User: How does an antibody grip a surface that mixes charged lysines, hydrophobic helix side chains and a polar loop? The target is a LuxR C-terminal-related transcriptional regulator from Gammaproteobacteria, possibly one domain of it, and the binder is an Fv.

Target: EHKTLSISWSHYPESALLTHREKEILNKLRIGASNNEIARSLFISENTVKTHLYNLFKKIAVKNRTQAVSWANDNLRR

Starting design: VH: QVQLVQSGAEVKKPGASVKVSCKASGYTFDYYFMQWVRQAPGQGLEWMGEIFPLIGKTEYTENFKDRVTMTRDTSTSTVYMELSSLRSEDTAVYYCARDVVIDGDGSALDVWGQGTLVTVSS VL: DIQMTQSPSSLSASVGDRVTITCGASENIGNYLNWYQQKPGKAPKLLIYGANNLEDGVPSRFSGSGSGTDFTLTISSLQPEDFATYYCQNTLNTPYTFGQGTKVEIK

Modelled complex:
Amino acid sequence: EHKTLSISWSHYPESALLTHREKEILNKLRIGASNNEIARSLFISENTVKTHLYNLFKKIAVKNRTQAVSWANDNLRR
Amino acid sequence: QVQLVQSGAEVKKPGASVKVSCKASGYTFDYYFMQWVRQAPGQGLEWMGEIFPLIGKTEYTENFKDRVTMTRDTSTSTVYMELSSLRSEDTAVYYCARDVVIDGDGSALDVWGQGTLVTVSS
Amino acid sequence: DIQMTQSPSSLSASVGDRVTITCGASENIGNYLNWYQQKPGKAPKLLIYGANNLEDGVPSRFSGSGSGTDFTLTISSLQPEDFATYYCQNTLNTPYTFGQGTKVEIK
């Protein structure tokens, strides 16, 4: 599935474009949760988690879970 | 049918600048990082930096950050790499390459441009 | 910056040989490691991504293994078209550094 963002990221406030679900997933990543652990805690499939991660990574311009955690530590409150 | 086509070879004097273009086709340009990698004659690959066209985010290695500028034009699906204050050691083939995120974790340079030879000589 | 060190720098081998190339990272990069093949006058070509996943269209004689800091590219039975230079690349964080390359030559 393909979704186009409607605004320029060059002026993006830290978490303004992230959905509640995307923030939940990032916070799970920050504590080291596996895709399976995320899936169980949110009552969704592992494949659905992978799709969320793919779309999330595009939104915040990261390429892997380690980069996503680093972004979250810099841009989200604890 | 994903394709990256780079601008032609350039010959420059020390102190000049060069701007290499990389035109993408066959995919949604905005959503894939573009990296630049150079290779001096007989040498290995040297990562220079990258741009994410969707938001214009760039990262450069320390060695190049004061001399390199990467930009994009989303209307033409083209990335540009400009290297200023050229020296003879900047003689190299310059490649653009698309970096794709795989299965939501990790990435790889799956498509490369043909390369652009930049020669810097007196 | 993460430094990538390949070994050997070059090797000579015969068609049919098993060839092993190693890549060491200066710090733990998990499985965020790719392998590329480059023939003279050509752009590099992706072989292996994520340490051990074979790119589509790459012959099954190529395989990758390792994680953390120690990685291996193996060619199980070297073919004439495999004489090339091979590079590993860190993809954990910028700069996405390459190893210095390993040239595989005909013996």

Advisor: It has to match that surface's shape while compensating polar groups for the water they lose. The structures and binding outcomes discussed here are predicted, not measured. H: and L: mark the binder's heavy and light chains, target residues have no prefix, and numbering is sequential along each chain. Each design is compared with the reference, the best design so far.

User: What does H:Y31D do in CDR-H1, where the tyrosine rests against K58?

Advisor: The design ranks higher and becomes the reference. The aspartate keeps the contact with K58 and adds a salt bridge, so a complementary charge probably serves this lysine better than a ring does.

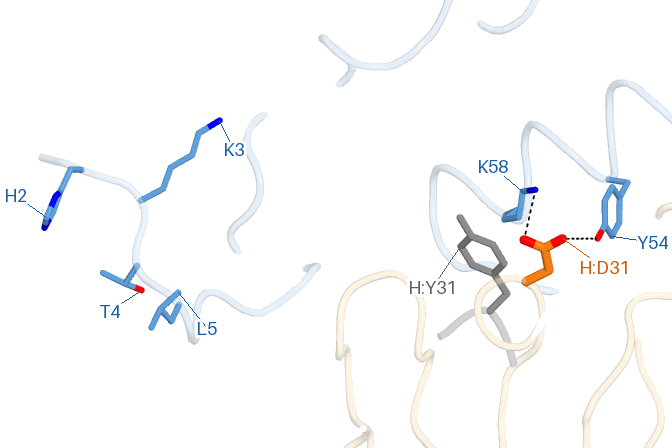
H:Y31D near Y54 and K58, with the old side chain gray, the new one orange and target residues blue. Only one of the repeated predictions is pictured each time, with dashes for its possible hydrogen bonds; only those that persist from model to model count as bonds in the text.

User: What about H:F52E with H:I55T in CDR-H2?

Advisor: H:F52 lies against K58 and A61, while H:I55 grazes A61. This pair ranks far lower, and no reliable binding arrangement emerges. Losing hydrophobic surface may be responsible, but the two replacements cannot be judged separately.

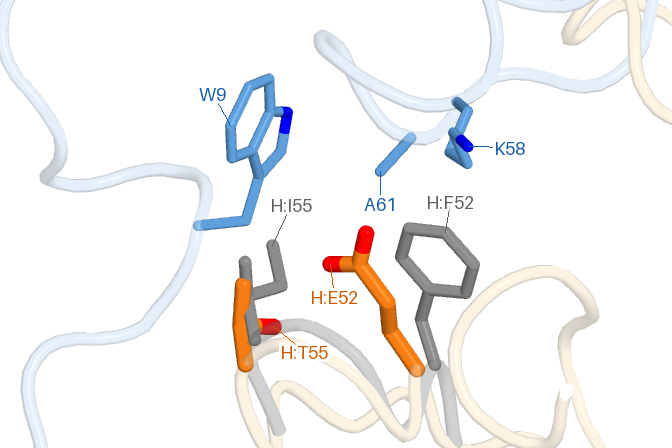
H:F52E and H:I55T laid onto the reference pose, beside W9, K58 and A61.

User: How does H:Y32L with H:D103F fare?

Advisor: H:Y32 only brushes Y54, as H:D103 does N35 and K50. The result ranks lower. Neither new residue holds a steady contact, H:D31 stops packing against K58, and H:G106 and H:S107 lose their contacts with K63. One or both original residues may help position the loops.

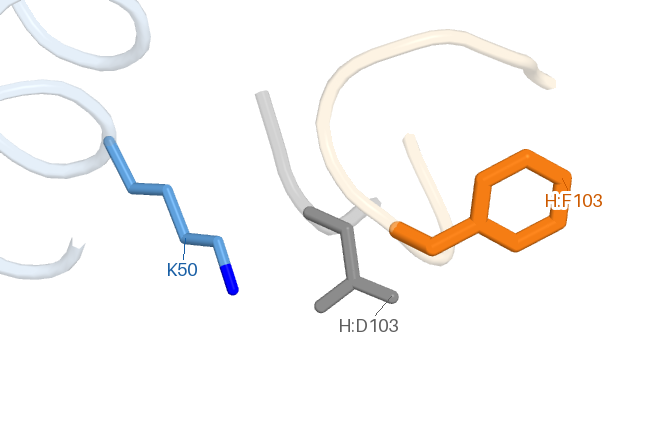
H:D103F beside target K50.

User: And H:G106L together with L:Y32F?

Advisor: H:G106 makes a backbone-to-backbone hydrogen bond with K63, and L:Y32 leans on N64. The combination ranks lower. Phenylalanine still meets N64, but leucine has no lasting contact, H:D105 lets go of R65, and H:S107 leaves K63. This stretch of CDR-H3 appears to be unseated, by either replacement or both.

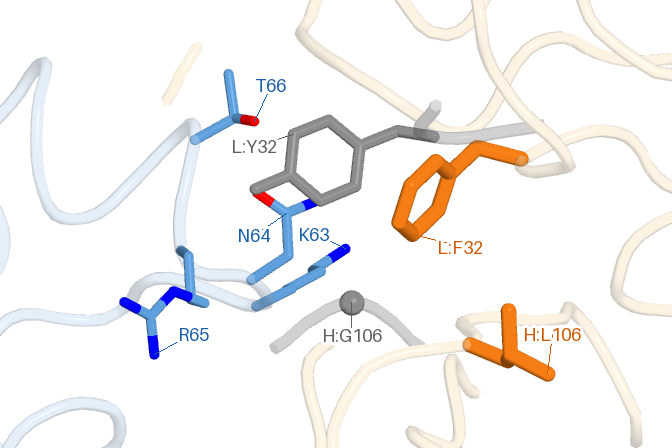
L:Y32F and H:G106L with the target segment K63 to T66.

User: Suppose H:D105I is paired with H:S107Y?

Advisor: H:D105 contacts N64 and R65 and hydrogen-bonds to the R65 backbone, while H:S107 sits against K63. The design ranks far lower and cannot be placed on the target with confidence. Isoleucine cannot form a side-chain hydrogen bond and tyrosine needs much more room than serine, so either could be at fault.

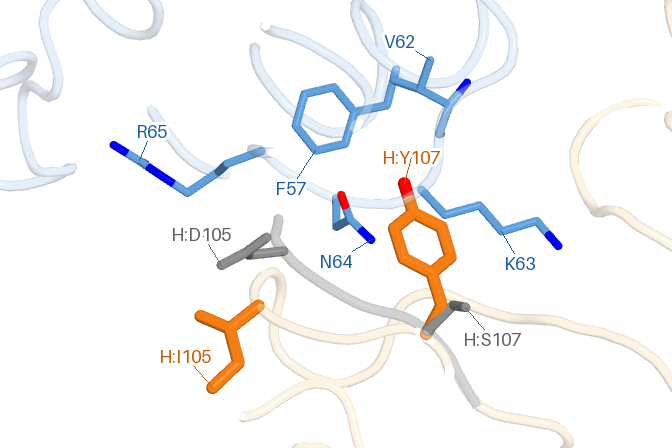
H:D105I and H:S107Y overlaid on the reference pose near K63, N64 and R65.

User: What happens with H:F33G and H:G104F?

Advisor: H:F33 covers A61 and K63, and H:G104 just reaches K50, L53 and F57. With both replaced, the design ranks lower. The new phenylalanine packs against K50, L53, Y54 and F57, but the glycine holds nothing and the binder shifts, with H:D31 and H:F52 no longer packed against K58. The added helix contacts apparently fail to offset the missing ring or the shift.

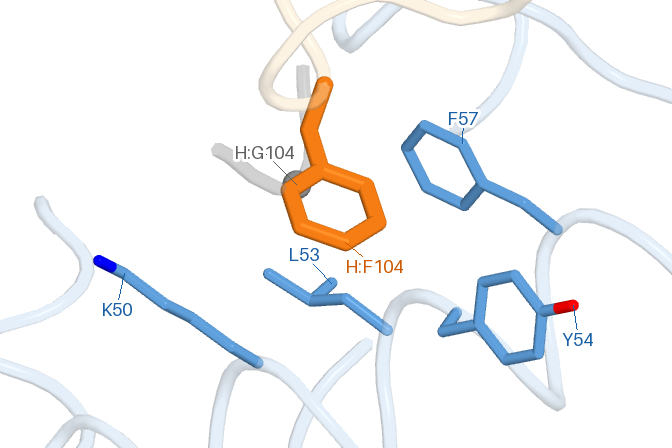
H:G104F among K50, L53, Y54 and F57.

User: What if H:G106L comes alone, at the glycine whose backbone bonds to K63?

Advisor: On its own it ranks lower. The hydrogen bond disappears and leucine finds no steady partner. Glycine probably allows a backbone shape or close approach that leucine cannot.

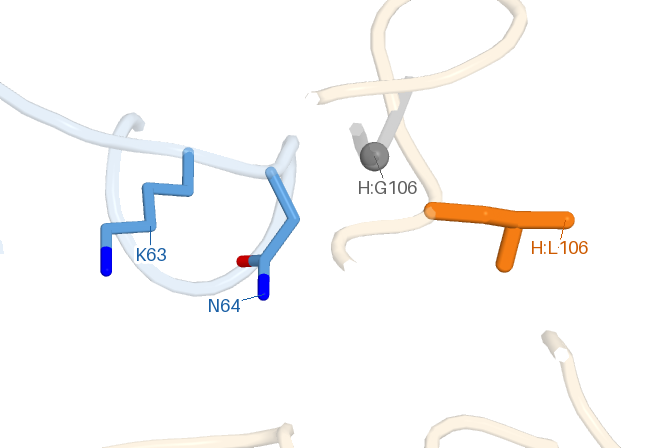
H:G106L next to K63 and N64.

User: How about H:D31H with H:L54F?

Advisor: H:D31 has its salt bridge to K58, which H:L54 touches only lightly. This version ranks lower. Histidine stays against K58 without the bridge, and phenylalanine makes no consistent contact. The lost negative charge is a plausible cause, though it is not isolated here.

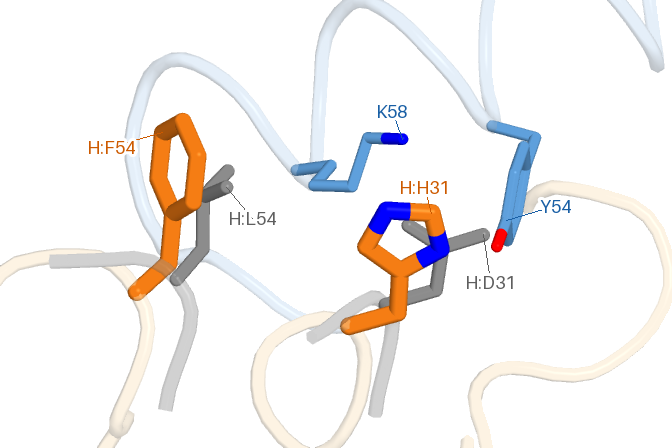
H:D31H and H:L54F near Y54 and K58.

User: What comes of H:D105S plus L:L92N?

Advisor: H:D105 holds N64 and R65, while L:L92 rests on T66 and bonds through its backbone to N64 and Q67. The pair ranks far lower, leaving no trustworthy pose to inspect. Serine may be too short for the R65 backbone and asparagine may cover T66 poorly, loosening the same target segment at two places.

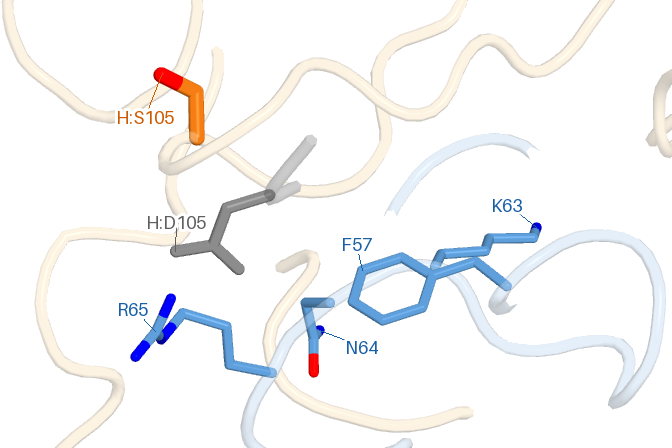
H:D105S placed on the reference pose beside K63, N64 and R65.

User: And H:K57N with L:Y32N?

Advisor: In the reference, H:K57 lies against W9 and L:Y32 against N64. The design ranks lower. H:N57 has no stable contact and L:N32 only skims N64, suggesting that the shorter side chains fall short of their partners.

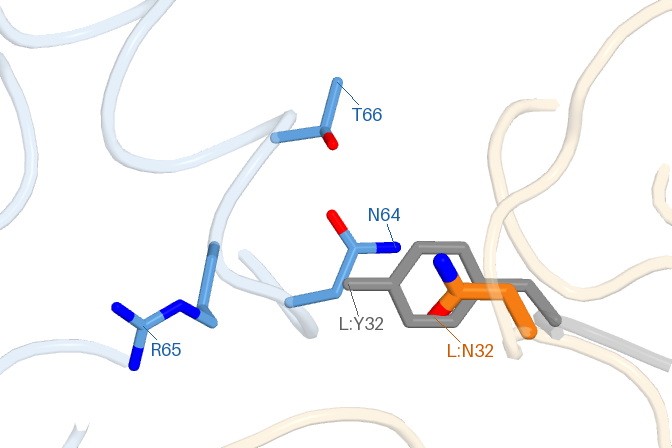
L:Y32N with N64, R65 and T66.

User: What does H:F33E do to the position covering A61 and K63?

Advisor: This replacement ranks lower. Glutamate forms a salt bridge with K63 but gives up A61, and H:D99 and L:Y96 no longer pack against the lysine. K63 already pairs with H:E50 and H:D99, so another acid probably adds less than the ring provides.

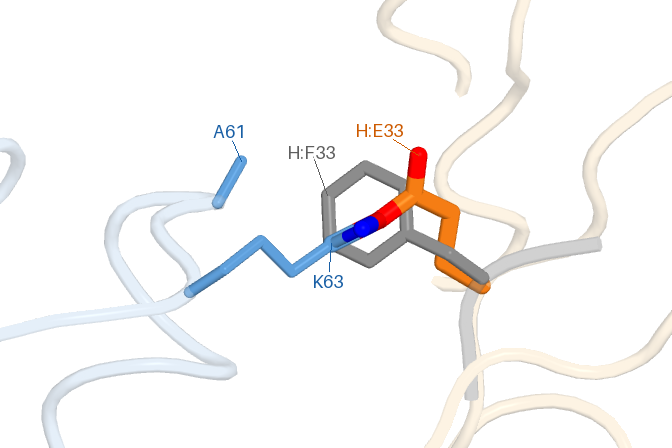
H:F33E beside A61 and K63.

User: How does H:D103E compare, given that the aspartate grazes N35 and K50?

Advisor: It ranks lower than the reference. The longer side chain now packs against K50, so the contacts do not explain the result.

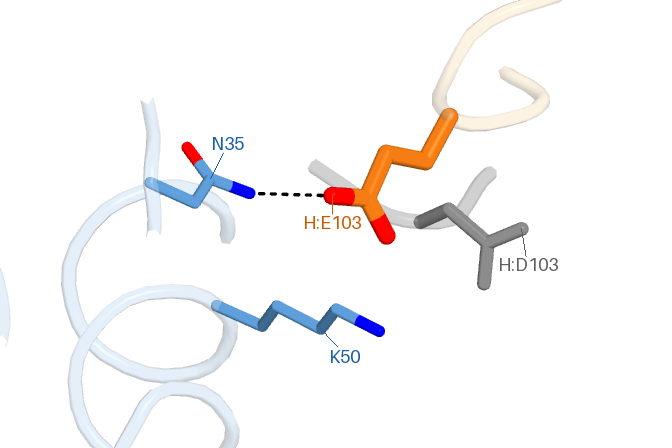
H:D103E near N35 and K50.

User: What about H:D31Y with L:Y32F?

Advisor: H:D31 pairs with K58, and L:Y32 contacts N64. Together the replacements rank lower. The restored tyrosine hardly reaches K58, and the salt bridge is gone. Phenylalanine keeps N64, yet H:D105 loses R65 and H:S107 loses K63. Those losses occur in both designs containing L:Y32F, but not with H:G106L alone, hinting that the tyrosine hydroxyl supports CDR-H3.

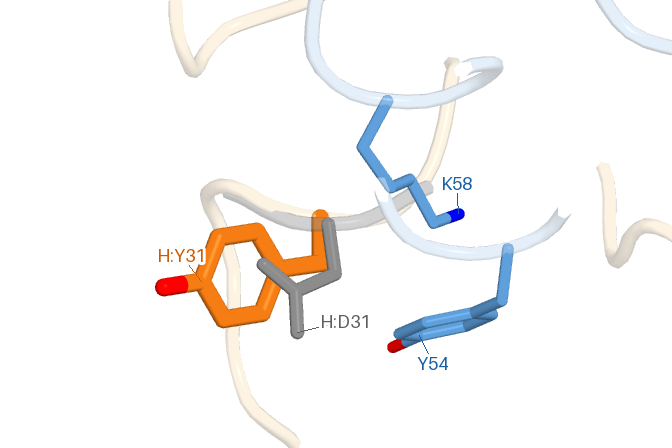
H:D31Y with Y54 and K58.

User: And H:F52I, where the ring spans K58 and A61?

Advisor: Isoleucine ranks lower there. It retains only A61, and H:D31 also stops packing against K58. The broad ring likely helps hold that lysine in place.

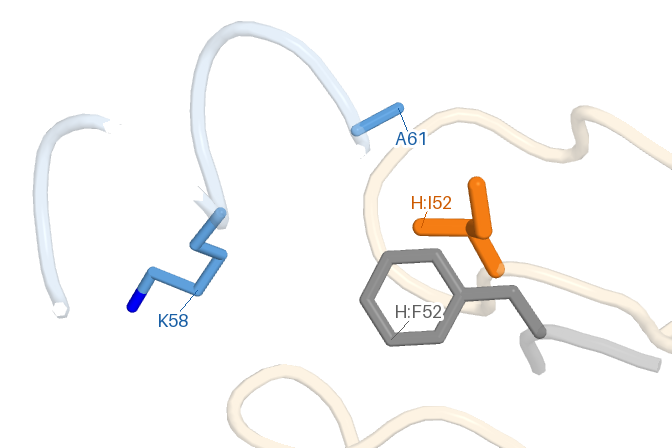
H:F52I beside K58 and A61.

User: What happens with H:V101I and H:G104A?

Advisor: H:V101 contacts K63, while H:G104 brushes K50, L53 and F57. The design ranks higher and becomes the reference, carrying H:Y31D with it. Isoleucine keeps K63 and reaches Y54 and F57. Alanine settles against K50, L53 and Y54, with a hydrogen bond from its backbone to Y54, and H:D103 gains a salt bridge to K50. One extra carbon at each position seems to fill space along the helix, although neither replacement can be credited alone.

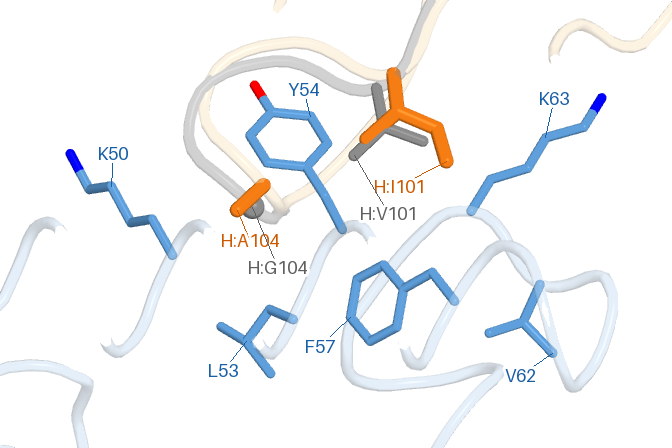
H:V101I and H:G104A among K50, L53, Y54, F57 and K63.

User: How does H:I101Y fare at the position touching Y54, F57 and K63?

Advisor: That design ranks far lower. Tyrosine keeps the two aromatic partners but loses K63. H:A104 also parts from K50 and L53, and the H:D103 salt bridge breaks. The ring is probably too large for the loop to stay seated.

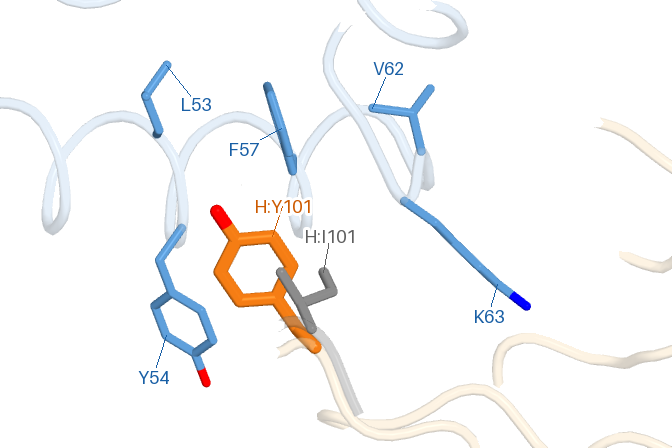
H:I101Y near Y54, F57 and K63.

User: What about H:A104L, where alanine meets K50, L53 and Y54?

Advisor: With leucine the design ranks lower. It adds F57, but the binder moves, H:I101 leaves Y54, H:D99 stops packing against K63, and the bridge from H:D103 to K50 is lost. The extra bulk seems to gain a local contact at its neighbours' expense.

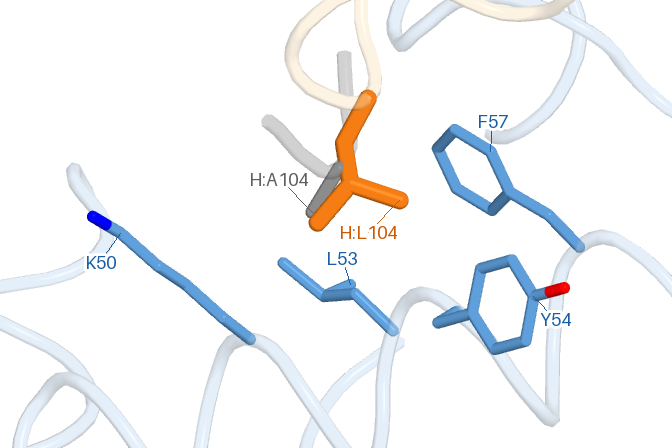
H:A104L with K50, L53, Y54 and F57.

User: And H:G56E combined with H:S107Y?

Advisor: H:G56 has no regular target partner, and H:S107 rests against K63. The combination ranks far lower. Glutamate finds no partner either, and tyrosine still meets K63, but the pose changes. H:K57 gains a hydrogen bond to the A61 backbone, while H:D103 loses its bridge and H:A104 loses K50 and L53. Both designs containing H:S107Y rank far lower, which suggests crowding, though that replacement never appears alone.

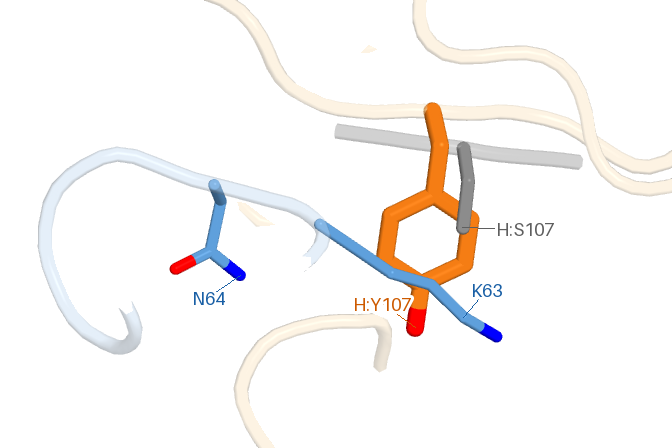
H:S107Y beside K63 and N64.

User: Which design is best overall?

Advisor: The one carrying H:Y31D, H:V101I and H:G104A. It ranks far higher than the start, and its interface is predicted with moderate confidence.

Final design: VH: QVQLVQSGAEVKKPGASVKVSCKASGYTFDDYFMQWVRQAPGQGLEWMGEIFPLIGKTEYTENFKDRVTMTRDTSTSTVYMELSSLRSEDTAVYYCARDVIIDADGSALDVWGQGTLVTVSS VL: DIQMTQSPSSLSASVGDRVTITCGASENIGNYLNWYQQKPGKAPKLLIYGANNLEDGVPSRFSGSGSGTDFTLTISSLQPEDFATYYCQNTLNTPYTFGQGTKVEIK

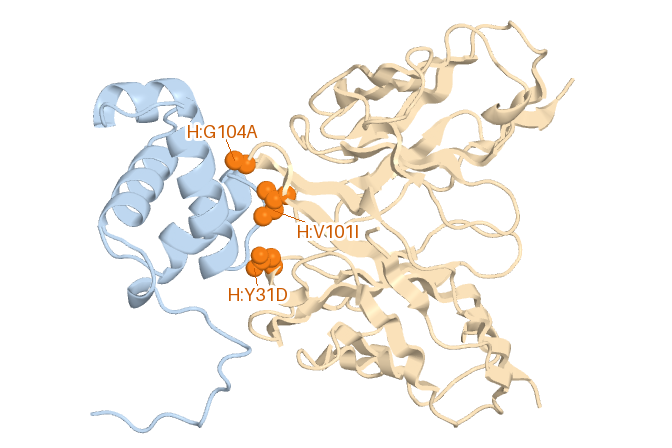
The whole final complex, with the target pale blue, the binder pale orange and the side chains from H:Y31D, H:V101I and H:G104A as orange spheres.

User: What does this target want from a binder?

Advisor: The predictions favor acids placed against its lysines: H:D31 at K58, H:E50 and H:D99 at K63, and H:D103 at K50. They also favor aromatic rings at H:F33 and H:F52, covering A61 and the nearby lysines. Along the helix bearing L53, Y54 and F57, the preferred pairing is a medium aliphatic side chain, H:I101, with a small one, H:A104.

From K63 to Q67, the modelled grip relies on close fit and hydrogen bonds. That means keeping glycine at H:G106, aspartate at H:D105 and probably a small residue at H:S107, supported by L:Y32, L:Y96 and the backbones of L:T91 and L:L92.

The predictions argue against trading the rings for acids, shortening side chains that already reach the target, and putting bulky residues into CDR-H3. A new contact appears to help only when the surrounding ones survive it.